User: The target is thioredoxin 1 from Parachlamydia sp. AcF125, and the binder is a nanobody.

Target sequence: MHARGFFLALFLMIGTVNFASDISPKAFSVEGKTISPIEEIGEQNFSIKIEKGYVVVEFFAHWCGSCQAFEPIFTKVAQDMQESVTFYKVDIDTSWSLVEQYGVENIPTLIIFRGGIEASRHASEMAEESLREFILANF

Starting nanobody: DVQLQESGGGLVQAGGSLRLSCAASGSISSFWWTGWWRQAPGKEREFVARISQGGITSLADSVKGRFTISIDSAENTLALQMNRLKPEDTAVYYCFAESGRKYWGQGTQVTVSS

In silico complex, binder last:
Amino acid sequence: MHARGFFLALFLMIGTVNFASDISPKAFSVEGKTISPIEEIGEQNFSIKIEKGYVVVEFFAHWCGSCQAFEPIFTKVAQDMQESVTFYKVDIDTSWSLVEQYGVENIPTLIIFRGGIEASRHASEMAEESLREFILANF
Amino acid sequence: DVQLQESGGGLVQAGGSLRLSCAASGSISSFWWTGWWRQAPGKEREFVARISQGGITSLADSVKGRFTISIDSAENTLALQMNRLKPEDTAVYYCFAESGRKYWGQGTQVTVSS
């Protein structure tokens, strides 16, 4: 029998206890403390980061109330779709040239890139279901 | 609609100081950015300084160490403190504000004599 007896290790979560019948690394995540799959990027690495694949970028600011309200929704969707979609965020306070370059007129704004080319955008926060539909519509 | 009004321009000798102010019809601290641009005769308008709602500032290289940008939330004004003025600082100075849309003031003349 392979190390299928690893079941013993799956129930020994460090810190807070999670149900851990799945042997994937994600099954050992501390509850509610999953690291966000959304990388903050800026002027120096933006073009390289959006160059390939299916990429969603949020333009935001830390002082923006609607951005703050949207963050848990965006994080949850990013966690669910990270195998097929790459997620970034850009702080407009430190990336002013990108705001001008992409004509960002509202925050939060989401822009979808396919192979480095803008495919779609949505200005304002969205409910979770609307966000999933927006992302999937350009797939 | 947003209206911006500059004040504090004038004639000053090289090495002197001026303080520009900009009043807004709405809350100045609610814009993403506020700041100053200038235009000298025969030149394109150029960036001078800006301050974000989060308090992050950016200044043009030509004015770093001489100019300071600030917001007075109590008086609802944007300020540009200009020290060690040079003749090349002579221009019309425009207040700007941005929250997606850009808004410009009418401009105030600053003249620095040698």
């Amino acid at each position: 029998m392979h190390a299928r007896g690893f079941f013993l290790a799956l129930f020994l979560m460090i810190g807070t206890v999670n149900f851990a019948s799945d042997i994937s690394p994600k099954a050992f995540s501390v509850e509610g403390k999953t690291i966000s799959p959304i990388e903050e990027i800026g002027e120096q690495n933006f073009s390289i980061k959006i160059e390939k694949g299916y990429v969603v970028v949020e333009f935001f600011a830390h002082w923006c109330g609607s951005c703050q309200a949207f963050e848990p929704i965006f994080t949850k969707v990013a966690q669910d779709m990270q195998e097929s979609v790459t997620f970034y965020k850009v702080d407009i306070d430190t990336s002013w040239s990108l705001v001008e370059q992409y004509g960002v007129e509202n925050i939060p704004t989401l822009i979808i890139f396919r192979g480095g080319i803008e495919a779609s955008r949505h200005a304002s926060e969205m409910a979770e279901e609307s966000l999933r539909e927006f992302i999937l519509a350009n797939f | 609609d947003v209206q911006l009004q500059e004040s504090g321009g004038g004639l000053v000798q090289a090495g002197g100081s001026l303080r520009l102010s900009c009043a807004a019809s709405g809350s100045i601290s609610s814009f993403w950015w506020t700041g100053w641009w200038r235009q000298a005769p025969g030149k394109e308008r150029e960036f001078v300084a800006r301050i974000s709602q989060g308090g992050i500032t950016s200044l043009a290289d030509s004015v770093k160490g001489r100019f300071t940008i600030s917001i007075d939330s109590a008086e609802n004004t944007l300020a540009l403190q200009m020290n060690r003025l040079k003749p090349e600082d002579t221009a019309v100075y425009y207040c700007f504000a941005e929250s997606g849309r850009k808004y410009w003031g009418q401009g105030t003349q600053v003249t620095v004599s040698s």

Where is the site?

Model: It spans the target's helical Trp96 and Glu100 and loop residues including Trp63, Ile92 to Thr94 and Val104 to Ile107. Numbering is sequential along each chain, not an antibody scheme. All structures and binding changes here are computed, not measured.

User: What about methionine in place of the binder's Trp33, leucine in place of Ser58 and arginine in place of Ser99?

Model: Predicted binding is much weaker, with no reliable placement. Trp33, in CDR1, originally lies against the target's Ile92, Trp96 and Val99, a hydrophobic patch that methionine may cover less well.

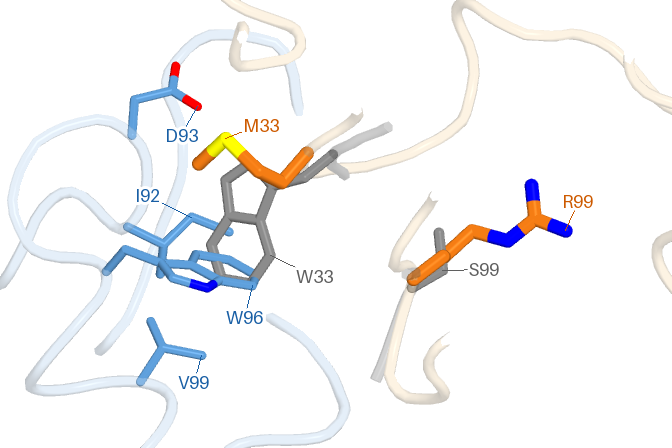
Methionine 33 and arginine 99 with target Ile92, Trp96 and Val99; old side chains are gray, new ones orange and target residues blue. Throughout, dashed lines are the polar contacts of just the one model drawn; the text goes by what most predictions agree on, which may be fewer bonds.

User: Tyrosine in place of Arg50, with isoleucine in place of Lys102?

Model: Computed binding drops sharply, and the pose is uncertain. The parent sequence rests Arg50, in CDR2, on target Trp96, while Lys102 grazes target Glu100. Both positive charges disappear beside an acidic surface.

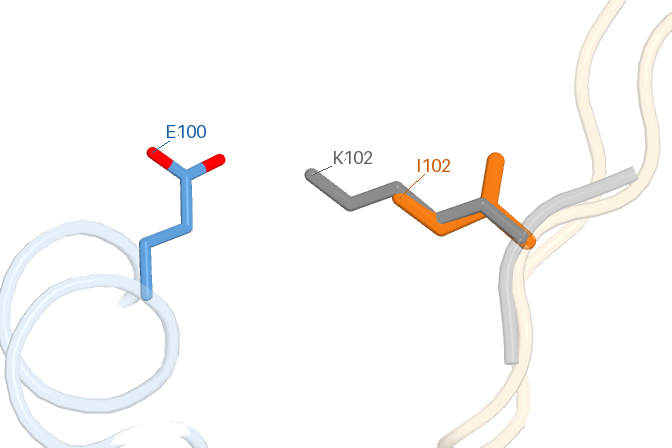
Isoleucine 102 near target Glu100, overlaid on the parent's pose.

User: Lysine in place of Trp33, arginine in place of Gln53 and isoleucine in place of Thr57?

Model: This candidate is predicted to be damaging and has no dependable pose. Lysine may suit the hydrophobic patch poorly, but the substitutions cannot be separated.

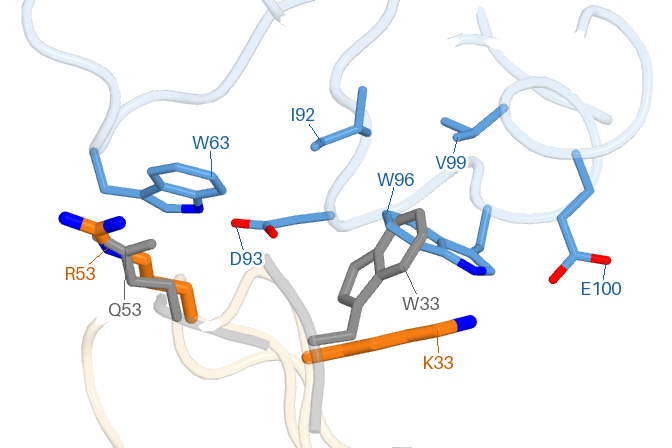
Lysine 33 and arginine 53 with target Trp63, Ile92 and Trp96.

User: Glutamate in place of Gln53, and lysine in place of Ile56?

Model: Predicted binding is weaker. Position 53 still touches target Trp63, while Lys56 and a new Trp33 hydrogen bond engage target Asp93. Glutamate near that aspartate may be unfavorable.

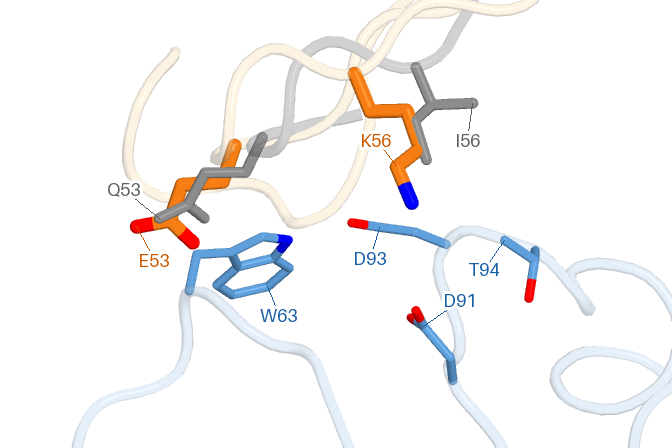
Glutamate 53 and lysine 56 with target Trp63 and Asp93.

User: Arginine in place of Trp33, plus histidine in place of Gln53?

Model: The pair is predicted to be strongly deleterious, leaving no trustworthy pose. Again, a charge replaces the ring covering the hydrophobic patch.

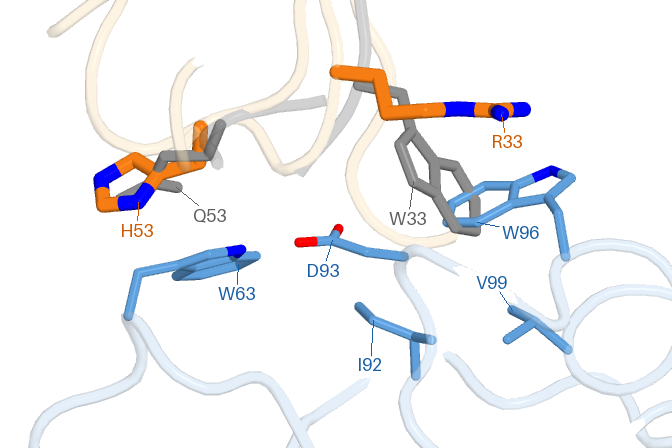
Arginine 33 and histidine 53 with target Trp63, Ile92 and Trp96.

User: Methionine in place of Arg50, threonine in place of Ser52 and glutamine in place of Gly100?

Model: Computed binding goes far down, and placement is unclear. Ser52 normally hydrogen-bonds to target Asp93; threonine's extra methyl could disturb that, though either other substitution may be responsible.

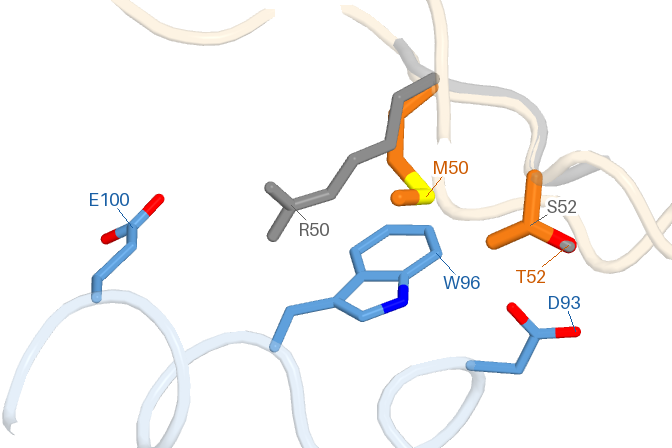
Methionine 50 and threonine 52 near target Asp93 and Trp96, overlaid on the parent's pose.

User: Tyrosine in place of Ser58, and arginine in place of Ser99?

Model: They are predicted to be neutral, so the parent sequence stays. Position 58 trades contact with target Trp96 for a hydrogen bond to target Asp93's backbone, and Trp33 also bonds to that aspartate. Arg99 finds no steady partner. Extra hydrogen bonds need not bring a net gain.

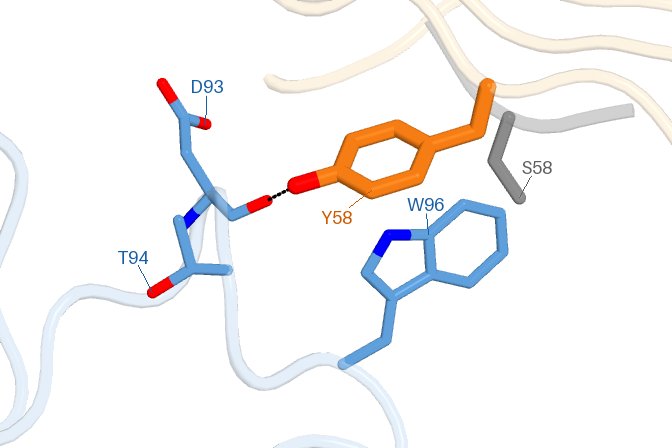
Tyrosine 58 with target Asp93, Thr94 and Trp96.

User: Serine in place of Gly54, glutamate in place of Ser58 and arginine in place of Gly100?

Model: Predicted binding weakens, without a settled pose. Both glycines originally skim the target, Gly54 at Trp63 and Asp93, Gly100 at Val104 and Glu105, so side chains might crowd it.

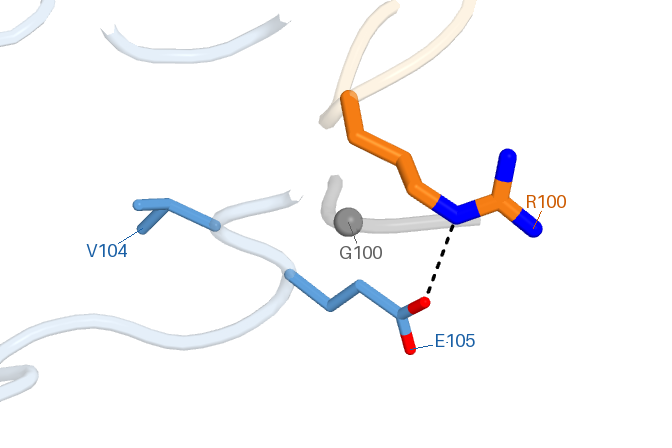
Arginine 100 with target Val104 and Glu105.

User: Leucine in place of Trp33, with asparagine in place of Lys102?

Model: This is predicted to be very damaging, and no convincing pose emerges. Leucine offers the hydrophobic patch less surface, and asparagine removes a charge near target Glu100.

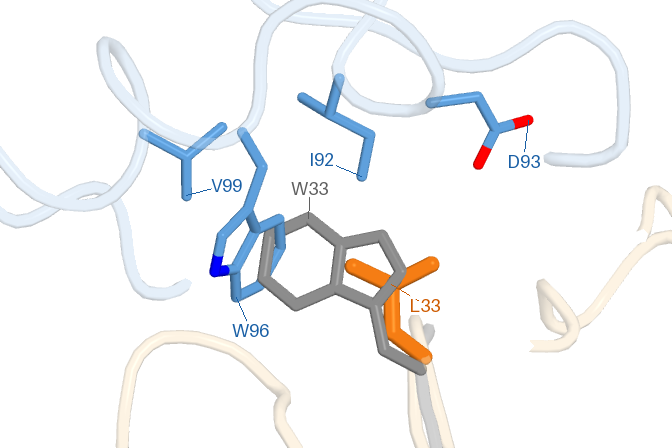
Leucine 33 with target Ile92, Trp96 and Val99.

User: Just leucine in place of Gly54?

Model: Predicted binding is far weaker, and the pose becomes doubtful. This lone substitution suggests that CDR2 needs glycine's small size or backbone freedom beside target Trp63 and Asp93.

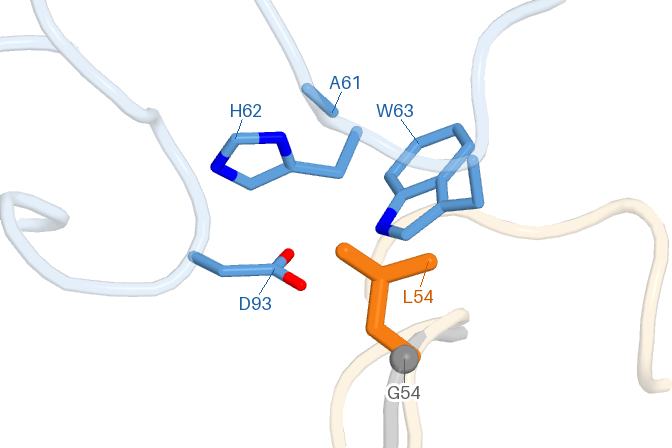
Leucine 54 near target Trp63 and Asp93, overlaid on the parent's pose.

User: Tyrosine in place of Arg50, alone?

Model: Computed binding goes down, with no firm placement. Arginine's flat, charged tip can stack on tryptophan, and tyrosine apparently cannot take over its contact with target Trp96.

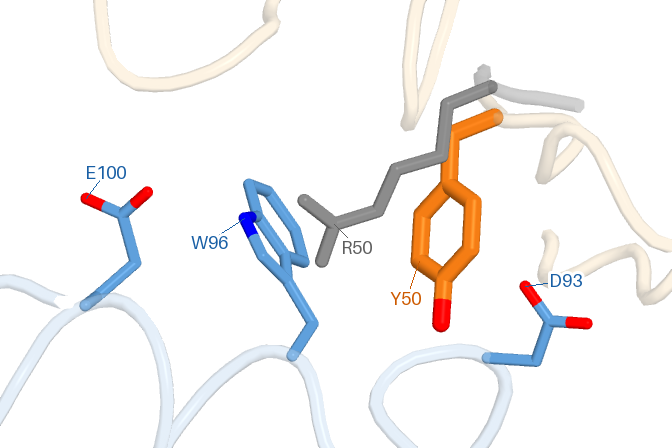
Tyrosine 50 with target Asp93, Trp96 and Glu100.

User: Arginine in place of Gln53, alone?

Model: It is predicted to be beneficial, and the candidate becomes the parent sequence. Like glutamine, arginine lies against target Trp63, perhaps adding a cation–π attraction. The binder's Glu98 also gains a hydrogen bond to target Trp96.

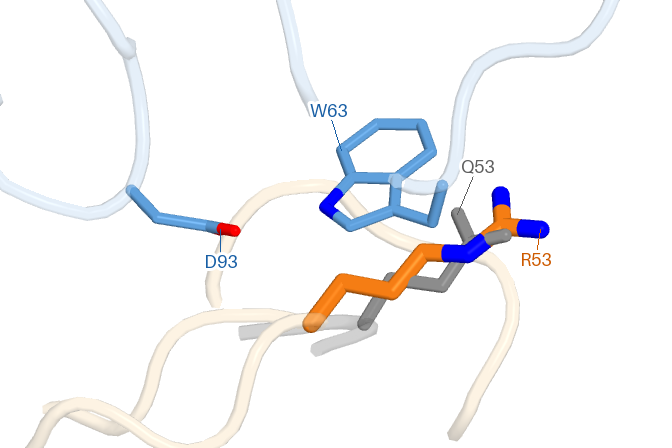
Arginine 53 with target Trp63 and Asp93.

User: Valine in place of Trp33?

Model: Computed binding falls steeply. Valine keeps contact with the target's Trp96 but loses its Ile92 and Val99. The binder's Trp32 and Glu98 now pack against Trp96, but Glu98's hydrogen bond goes, as does the parent's salt bridge from Lys102 to target Glu100.

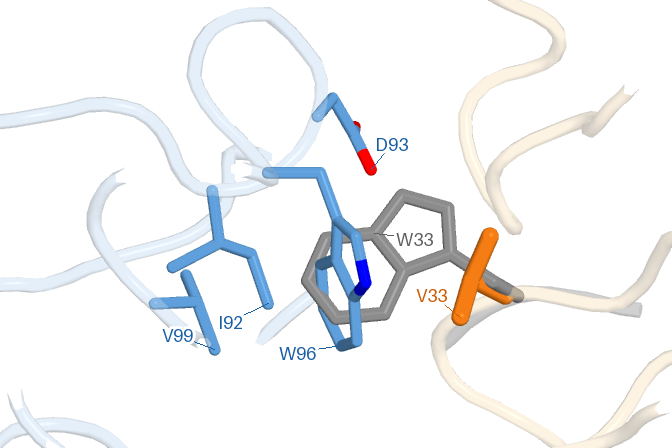
Valine 33 with target Ile92, Trp96 and Val99.

User: Valine in place of Ile56, and isoleucine in place of Thr57?

Model: Predicted binding is stronger, and both carry forward. Val56 touches the target's Thr94 as well as Asp93, suggesting a snugger fit. Position 57 makes no lasting contact before or after, so its share is unknown.

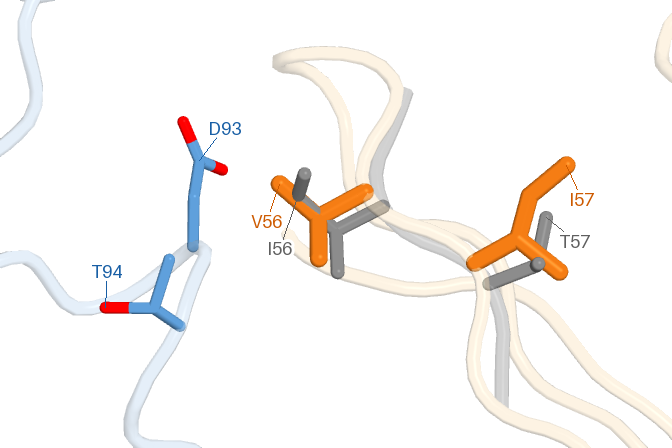
Valine 56 and isoleucine 57 with target Asp93 and Thr94.

User: Valine in place of Trp33, serine in place of Glu98 and asparagine in place of Ser99?

Model: Together they are predicted to be advantageous, giving a new parent sequence. Val33, Trp32 and Ser98 gather on target Trp96, and Asn99 brushes target Glu105. The Lys102 salt bridge and Trp32's contact with target Val104 are lost.

Glu98 sits near target Glu100, so serine in CDR3 may relieve repulsion. That could explain why valine fares differently here, although positions 56, 57 and 99 also differ from the earlier valine candidate.

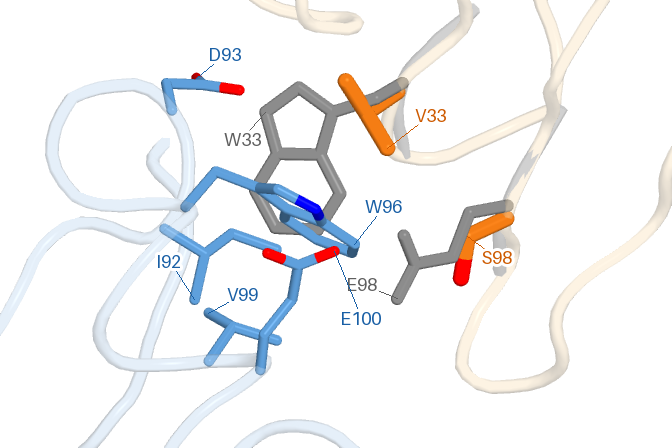
Valine 33 and serine 98 with target Trp96 and Glu100.

User: Tyrosine in place of Gly54, threonine in place of Phe96 and serine in place of Gly100?

Model: Predicted binding is much weaker, with no credible pose. Gly54's backbone hydrogen-bonds to target Asp93 in the parent, and a bulky ring could disrupt that close approach.

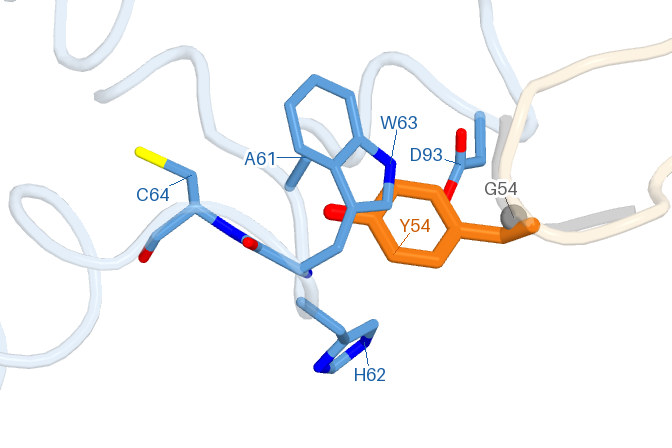
Tyrosine 54 near target Trp63 and Asp93, overlaid on the parent's pose.

User: Valine in place of Gly54?

Model: It is predicted to be deleterious. Valine touches target Asp93, but the hydrogen bonds to it from both Ser52 and the position 54 backbone vanish, again suggesting too little room.

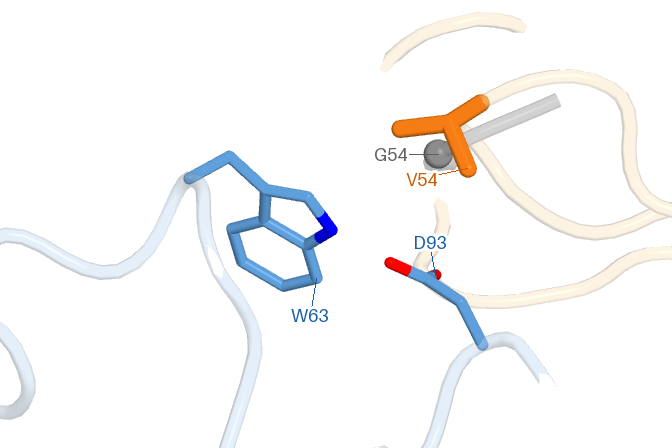
Valine 54 with target Trp63 and Asp93.

User: Alanine in place of Trp32, lysine in place of Phe96 and leucine in place of Ser98?

Model: Computed binding plunges, and the pose is unresolved. Trp32 spans the target's Trp63, Ile92, Trp96 and Glu105 to Ile107, which alanine cannot do. That is a plausible cause, though not an isolated one.

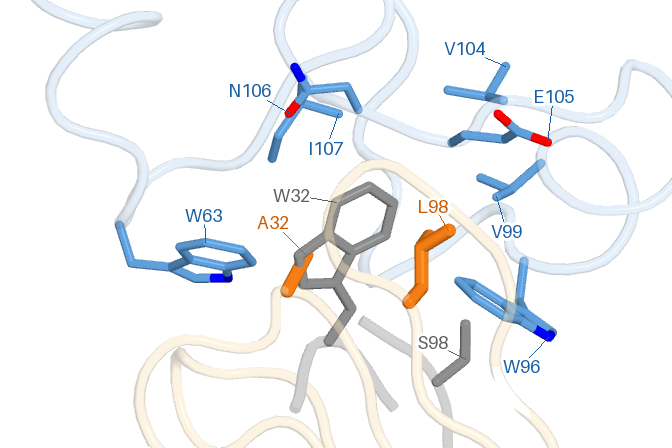
Alanine 32 and leucine 98 with target Trp63, Trp96 and Ile107.

User: Which design is best overall, and what does this target want?

Model: The best carries Val33, Arg53, Val56, Ile57, Ser98 and Asn99. Its interface is confidently modelled, and predicted binding is far stronger than at the start.

Final sequence: DVQLQESGGGLVQAGGSLRLSCAASGSISSFWVTGWWRQAPGKEREFVARISRGGVISLADSVKGRFTISIDSAENTLALQMNRLKPEDTAVYYCFASNGRKYWGQGTQVTVSS

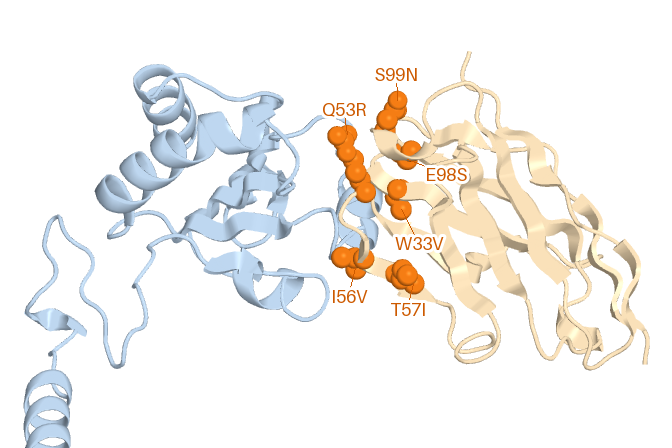
The final complex, with the target pale blue, the binder pale orange and changed side chains as orange spheres.

The predictions favor a broad aromatic side chain at binder position 32 and arginines at 50 and 53, against target Trp96 and Trp63 respectively. Around target Asp93, they favor hydrogen bonds from Ser52 and Gly54, with compact Val56 alongside. Valine at 33 is favored only in combination, with small, uncharged Ser98 among its partners. They disfavor adding a side chain at 54, tyrosine at 50 and shrinking Trp33 alone, and, less certainly, charges at 33 or acidic residues near the target's Asp93 and Glu100.